Engineer: The target is a 2Fe-2S ferredoxin-type domain-containing protein from Chloroflexota: MPKLTIRPLNVEIEAPEGATIMAAAQAQGYYWPTTCGGEGRCTTCACLVLRGMEHLSPRGRTEERVLVEERGRQVLEQPVRLACQARVHGGDVDVEKPGVRLPFALSPSSLGLAEGEE

The starting design is a 91-residue minibinder: GFSYSDIVSDISSFVKSTGGKPSPEEVAEFLNRQIKKYGNPEMVADLALDQFMEEGAFKDIDELEKYVKEQGDKILLLIVRYMKEYYKQYQ

In silico complex, binder last:
Amino acid sequence: MPKLTIRPLNVEIEAPEGATIMAAAQAQGYYWPTTCGGEGRCTTCACLVLRGMEHLSPRGRTEERVLVEERGRQVLEQPVRLACQARVHGGDVDVEKPGVRLPFALSPSSLGLAEGEE
Amino acid sequence: GFSYSDIVSDISSFVKSTGGKPSPEEVAEFLNRQIKKYGNPEMVADLALDQFMEEGAFKDIDELEKYVKEQGDKILLLIVRYMKEYYKQYQ
């Protein structure tokens, strides 16, 4: 099973073959920053691939177009991928994406129903 | 409803309108308006955190926590404490 390491959060998660980076993180309960909800129409989900670019699906035409439109053609020479589009194949991947984290959640204990006080 | 971009747009406009340095009172009031407008404190919290971090807009998180605690706003206090923990990780 390929492993996905996400920095600066510093978690290692399982990324099943063919899963997108973003979907693998979401399956483990992590929030991944997005403005288009993972539809591949924006670059908010973009991440820097630190290691294992060879273990990601090639950029499709849509991913390249969106990246170039938002960041310029030079981005195609950088190890930048849309996490909602890049699929894991054949090995481990390390990425950098600030903002990946466990999401804010209201719960009975966070609402003070357990009478805890800090 | 609403979309992610609606909330992001509101937050970006707020940051610009305050010159990138909103006071604790301005932040607390804004976040409460967003929670009321969208009815989803969880989504507001995460999208606001994303935008505040991206724009570098709010640096006195301890003052915000103190202000919100004094106001007795329980939900907003939980949001601010969540943001504070995230800021610590990325300082």
């Amino acid at each position: 099973m390929p492993k996905l390491t996400i920095r600066p959060l510093n978690v290692e998660i399982e990324a099943p073959e063919g899963a997108t980076i973003m979907a693998a993180a979401q399956a483990q309960g992590y929030y991944w920053p997005t403005t288009c909800g993972g539809e591949g129409r924006c670059t908010t989900c973009a991440c820097l691939v630190l290691r294992g670019m060879e273990h990601l699906s090639p950029r499709g035409r849509t991913e390249e177009r969106v990246l170039v439109e938002e960041r310029g053609r030079q981005v195609l020479e950088q190890p930048v991928r849309l996490a909602c589009q890049a699929r894991v194949h054949g090995g481990d991947v390390d990425v950098e994406k600030p903002g990946v984290r466990l999401p804010f959640a209201l719960s009975p204990s966070s609402l003070g129903l357990a009478e805890g006080e800090e | 409803g609403f979309s992610y971009s609606d909330i992001v747009s509101d937050i970006s406009s707020f940051v610009k309108s305050t010159g990138g340095k909103p006071s604790p009172e301005e932040v607390a009031e804004f976040l409460n308006r967003q929670i009321k407008k969208y009815g989803n404190p969880e989504m507001v919290a995460d999208l606001a955190l994303d935008q505040f971090m991206e724009e570098g807009a709010f640096k006195d998180i301890d003052e915000l926590e103190k202000y919100v605690k004094e106001q007795g706003d329980k939900i907003l206090l939980l949001i601010v404490r969540y943001m504070k923990e995230y800021y610590k990780q990325y300082q």

What is the site like?

Analyst: It is mostly loops, notably the target's Tyr31 to Thr35 and Pro98 to Ser107, where charged Arg101 lies among hydrophobic residues. The binder faces it mainly with helices 3 and 5. Every structure and binding outcome here is a prediction, with no measured affinity behind it. Each mutant is compared with the reference, the best design so far.

Engineer: What does I79V do?

Analyst: It is predicted to be deleterious. The binder's Ile79, in helix 5, rests against target Phe104. Valine is a carbon shorter and may fill that space less well, though the mutant has no reliable placement to inspect.

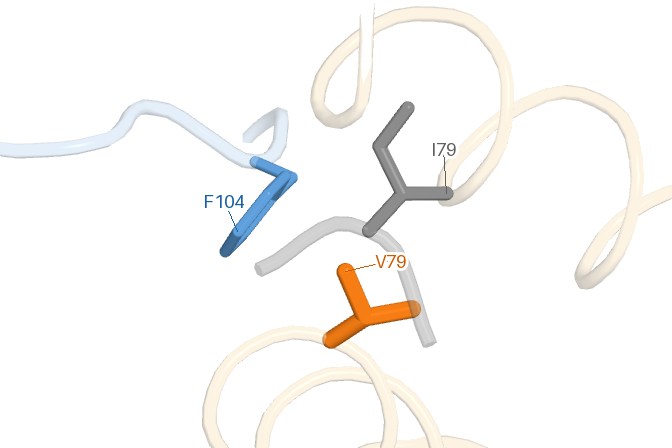
I79V near target Phe104, with the old side chain gray, the new one orange and target residues blue. Throughout, dashed lines are the polar contacts of just the one model drawn; some don't hold up in repeat predictions, and the text doesn't count them.

Engineer: And Y4H, L78A and I79K together?

Analyst: That mutant is expected to be a weaker binder. The binder's Tyr4, in helix 1, meets target Thr34 and Thr35, while its Leu78 and Ile79 share target Phe104. Shrinking one and charging the other could spoil that hydrophobic patch, but the new arrangement is uncertain.

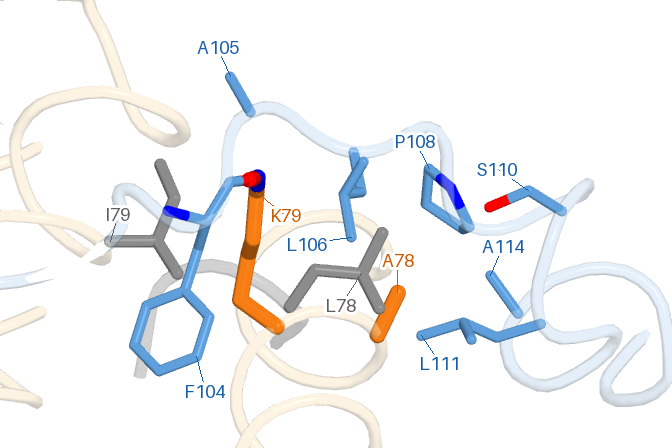
L78A and I79K near target Phe104, Leu106 and Leu111.

Engineer: What about I7V, I11V and L78Q?

Analyst: The mutant is less likely to bind, by the model, and its position is unresolved. Neither helix 1 isoleucine touches the target consistently. Glutamine brings a polar amide where leucine met target Phe104, Ser110 and Leu111, although trimming the isoleucines could also affect the fold.

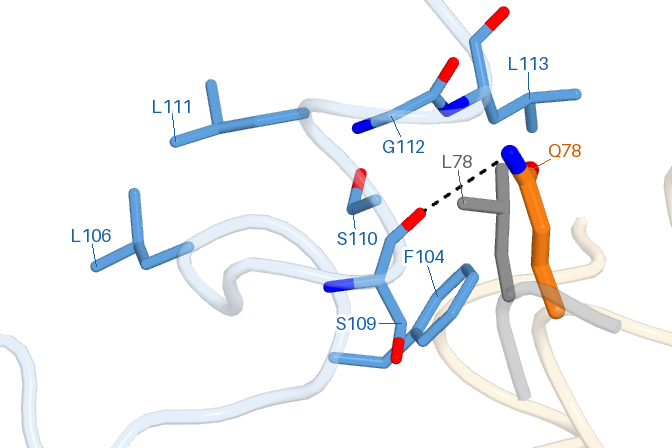
L78Q near target Phe104, Ser110 and Leu111.

Engineer: How does Y82M fare?

Analyst: This replacement is predicted to be deleterious. The binder's Tyr82, in helix 5, hydrogen-bonds to target Arg101 and the backbone of Leu102 and Phe104. Methionine lacks both ring and hydroxyl, which may explain why no dependable complex emerges.

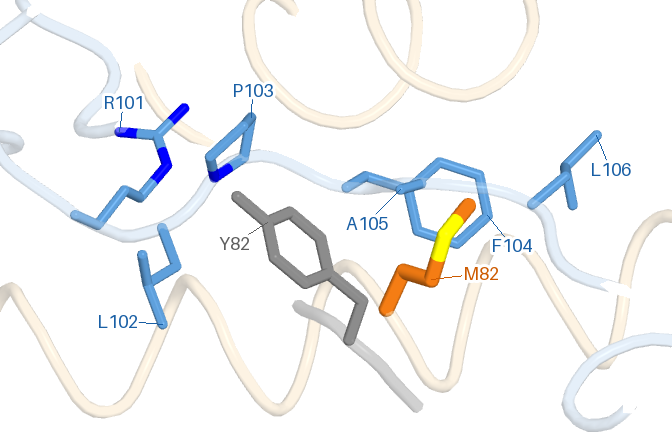
Y82M laid onto the reference pose, near target Arg101, Leu102 and Phe104.

Engineer: Take P41I, A45G and L78G.

Analyst: A weaker binder is expected. In helix 3, the binder's Pro41 touches target Leu106 and its Ala45 touches target Phe104. The glycines remove nonpolar surface and may loosen both helices, but with no trustworthy pose, the cause stays open.

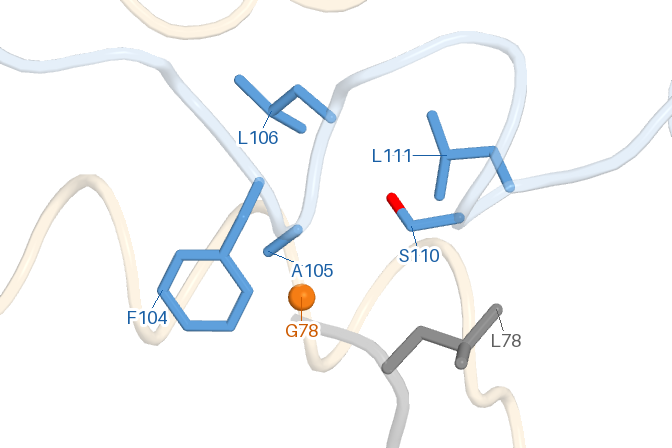
L78G near target Phe104, Ser110 and Leu111.

Engineer: What happens with D46N, L47Q and I79V?

Analyst: This mutant is expected to be a much stronger binder, and becomes the reference. In helix 3, Asp46 formed a salt bridge with target Arg101 and contacted Tyr31, Pro103 and the Phe104 backbone. Neutral Asn46 retains only hydrogen bonding with Arg101. Binder residue 47 still just grazes the target, and Val79 leaves target Phe104 to brush Leu106.

The pose shifts: the binder's Glu42 and Ala45 also leave Phe104, while its Met53 gains target Pro98 and Gly99. This new seating may be the advantage. No replacement can take sole credit, and I79V alone was predicted to be deleterious.

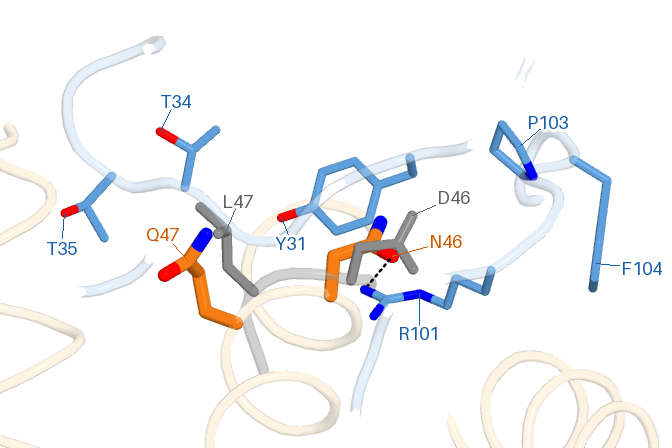
D46N and L47Q near target Tyr31, Thr34, Arg101 and Phe104.

Engineer: From there, what of L49E, D50E and Y86E?

Analyst: They are predicted to be strongly deleterious, with no settled pose. The binder's Leu49 and Tyr86 lie against target Arg101, and its Asp50 forms a salt bridge with it and a hydrogen bond to target Tyr31. Extra acids might seem to suit arginine, but probably sacrifice packing and crowd like charges together.

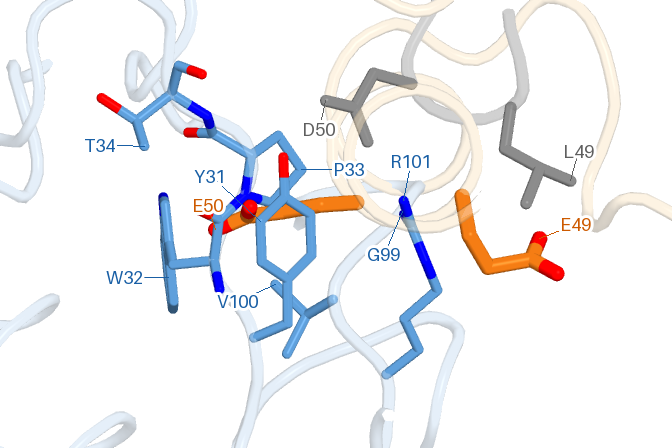
D50E and L49E laid onto the reference pose, near target Tyr31 and Arg101.

Engineer: And E42A, L78F and Y86I?

Analyst: By the model, binding becomes far less likely. The binder's Glu42 and Tyr86 hydrogen-bond to the target backbone at Leu106 and Phe104 respectively, which the new side chains cannot do. Phenylalanine may also crowd Leu78's niche among target Leu106, Pro108 and Leu111. The mutant's geometry is too uncertain to separate these.

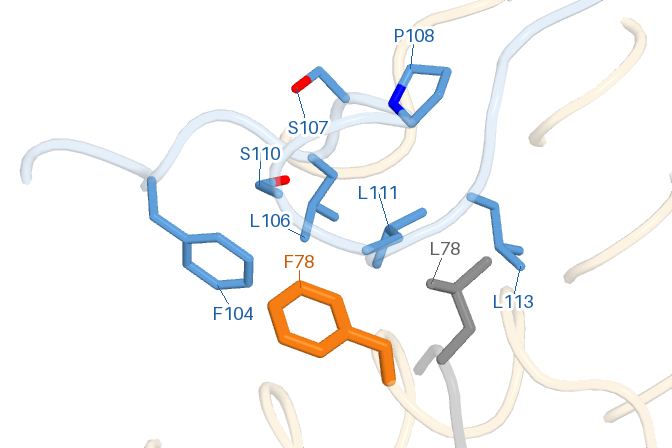
L78F near target Leu106, Pro108 and Leu111.

Engineer: How about Y4I, E54V and R81F?

Analyst: A much weaker binder is expected, without a convincing placement. Valine cannot keep the salt bridge from the binder's Glu54 to target Lys97. Tyr4's contact with target Thr35 and Arg81's with target Leu113 are also at stake, so the salt bridge is only one suspect.

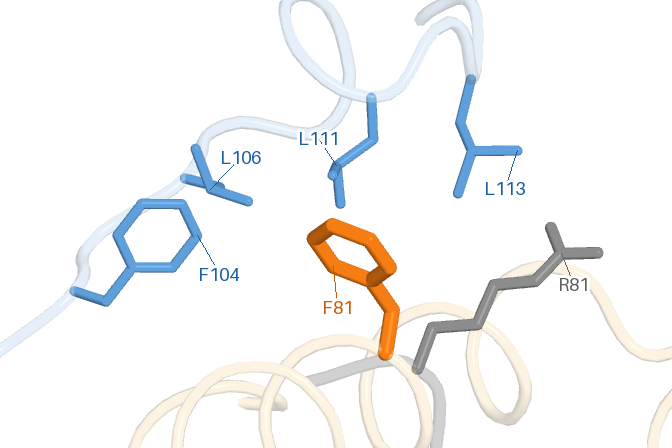
R81F near target Leu111 and Leu113.

Engineer: What does L78Q do alone?

Analyst: It is predicted to be strongly deleterious. Leucine sits among the target's nonpolar Leu106, Pro108 and Leu111, where an amide would probably shed water without finding good partners. The model cannot place this mutant firmly.

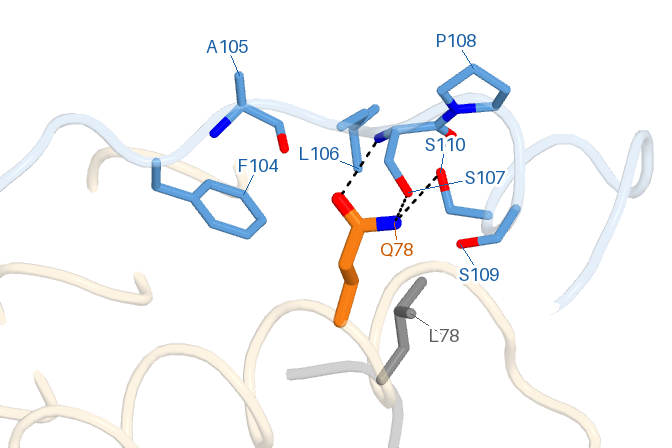
L78Q near target Leu106 and Pro108.

Engineer: And Y4S, E42L and Y82I?

Analyst: Together they are predicted to be neutral, so the reference stays. Ser4 only skims target Thr35. Leu42 keeps contact with target Leu106 without the hydrogen bond, and Ile82 holds target Leu106 and Leu111 but loses Phe104 and Ala105. The binder's Leu78 loses target Leu106 and Pro108, while its Arg81 gains Leu111 and a hydrogen bond to the Gly112 backbone, perhaps compensating.

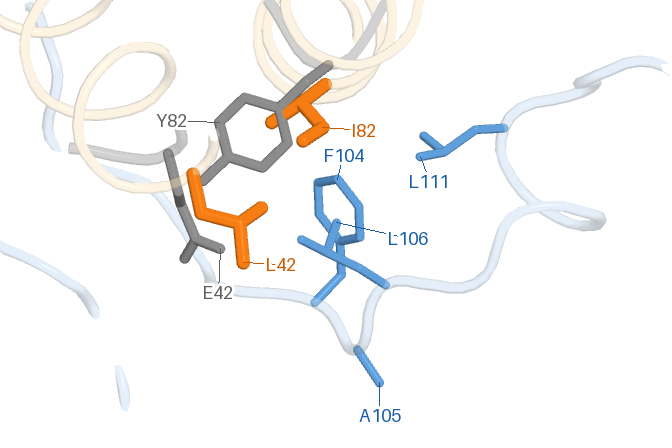
Y82I and E42L near target Phe104, Leu106 and Leu111.

Engineer: What about E85K?

Analyst: This mutant is far less likely to bind, by the model, and lacks a clear pose. The binder's Glu85, in helix 5, lies against target Phe104. That contact alone doesn't explain such a large effect from reversing the charge.

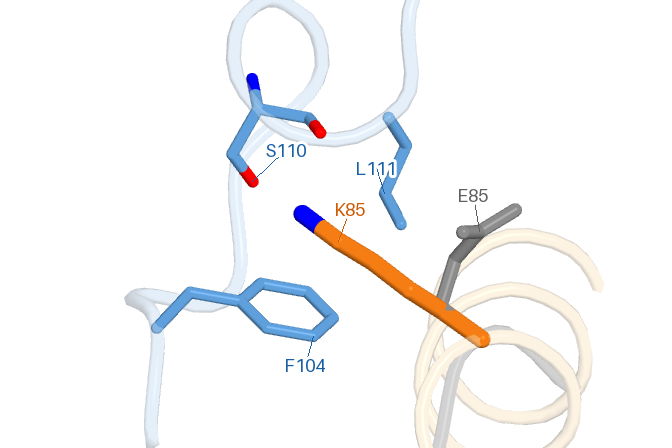
E85K laid onto the reference pose, near target Phe104 and Leu111.

Engineer: Consider Y4M, E42Q and Y90F.

Analyst: The combination is predicted to be deleterious. Met4 scarcely reaches target Thr35, and Gln42 keeps target Leu106 while adding a hydrogen bond to the Phe104 backbone. Phe90, in helix 5, still meets target Pro8 and Leu9 but loses tyrosine's hydrogen bonds to the Gly99 and Val100 backbone. The missing hydroxyl is a plausible cause, though it is not isolated.

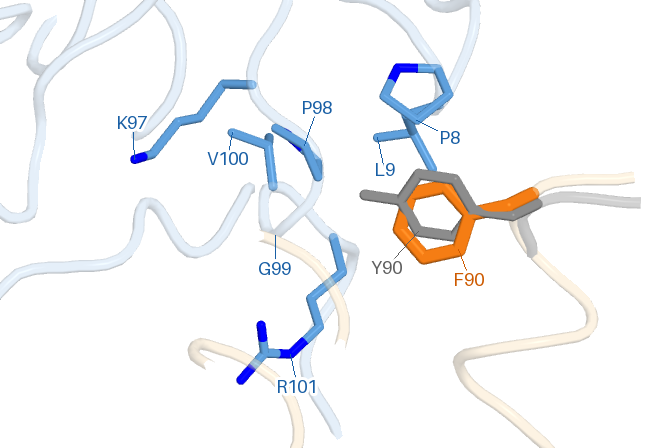
Y90F near target Pro8, Leu9, Gly99 and Val100.

Engineer: And M53R?

Analyst: It is expected to give a much weaker binder, with no reliable pose. Methionine, in helix 3, fits against target Pro98 and Gly99. Arginine is longer and charged, and target Lys97 and Arg101 nearby may repel it.

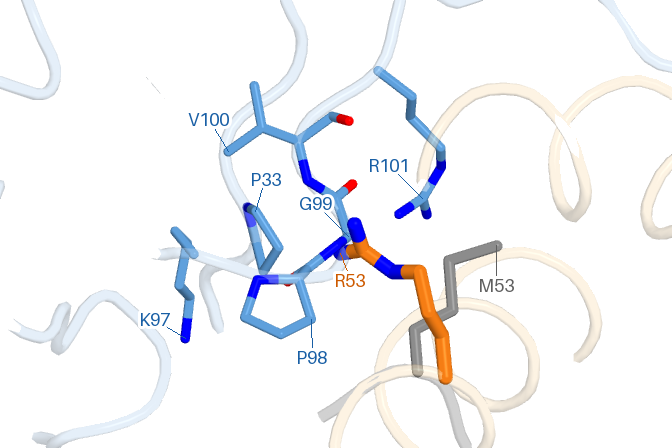
M53R laid onto the reference pose, near target Lys97, Pro98, Gly99 and Arg101.

Engineer: What does I61F do?

Analyst: It is predicted to be strongly beneficial, and this mutant becomes the reference. Neither side chain at this helix 4 position makes lasting contact with the target, though the binder's Tyr90 gains packing with target Val100. The ring may steady the binder's fold, but the contacts hardly explain the gain.

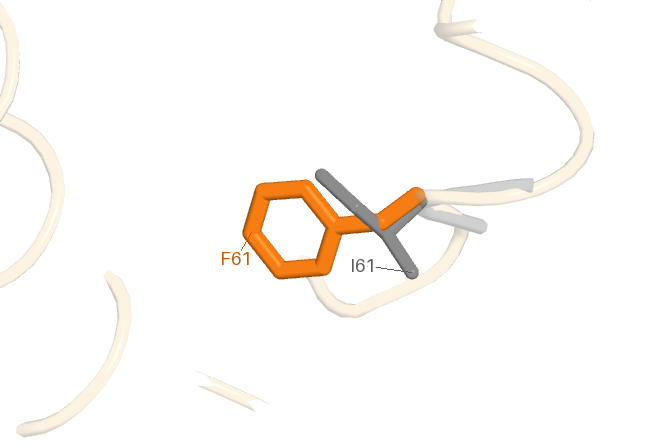
I61F, with no target residue close enough to be drawn.

Engineer: How does V8A fare?

Analyst: It is predicted to be neutral, and is not kept. Valine, in helix 1, touches target Thr35, whereas alanine only brushes it, suggesting that this contact contributes little.

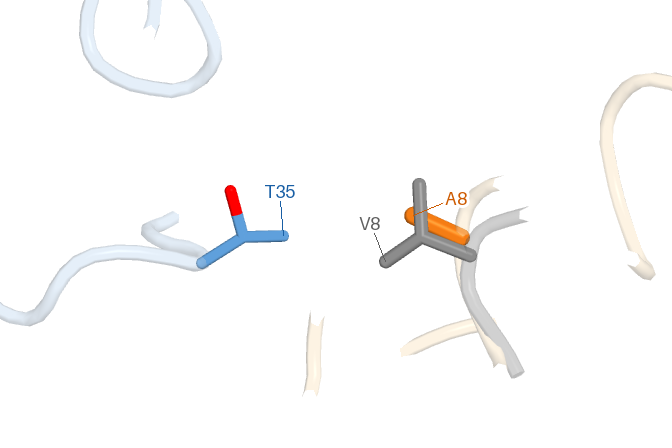
V8A near target Thr35.

Engineer: And E42K, L49F and Y86L?

Analyst: The model makes binding far less likely and leaves the placement uncertain. Lysine reverses the charge beside target Leu106, phenylalanine adds bulk against target Arg101, and leucine removes the ring and hydroxyl that Tyr86 offered target Phe104. Any of these could be responsible.

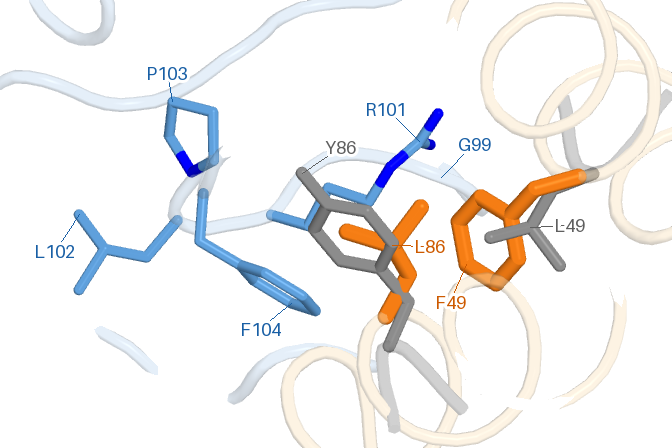
Y86L and L49F laid onto the reference pose, near target Arg101, Pro103 and Phe104.

Engineer: Which design comes out best overall?

Analyst: The one carrying D46N, L47Q, I61F and I79V, expected to be a much stronger binder than the start, with a confidently modelled interface: GFSYSDIVSDISSFVKSTGGKPSPEEVAEFLNRQIKKYGNPEMVANQALDQFMEEGAFKDFDELEKYVKEQGDKILLLVVRYMKEYYKQYQ

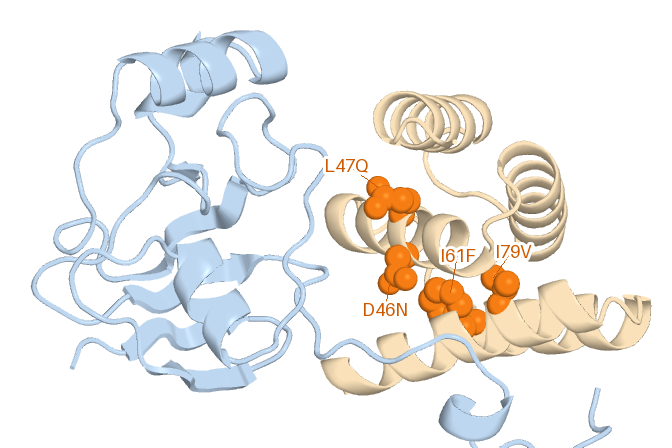
The final complex, with the target pale blue, the binder pale orange and side chains that differ from the start as orange spheres.

Engineer: So what does this target want from a binder?

Analyst: The predictions favor nonpolar side chains against its loops, plus hydrogen bonds to their backbone. Single replacements support leucine at binder position 78, methionine at 53, glutamate at 85 and, away from the interface, phenylalanine at 61.

Combined replacements give softer support to the binder's Asn46, Leu49 and Asp50 around target Arg101, its Glu54 opposite target Lys97, and its Tyr86 and Tyr90 bonding to the target backbone. Binder positions 4, 8, 42 and 82 have some latitude, depending on pose and accompanying replacements.

The predictions disfavor a polar side chain at binder position 78, positive charge at 53 or 85 and, less certainly, extra acids around target Arg101 or losing the tyrosines at 86 and 90.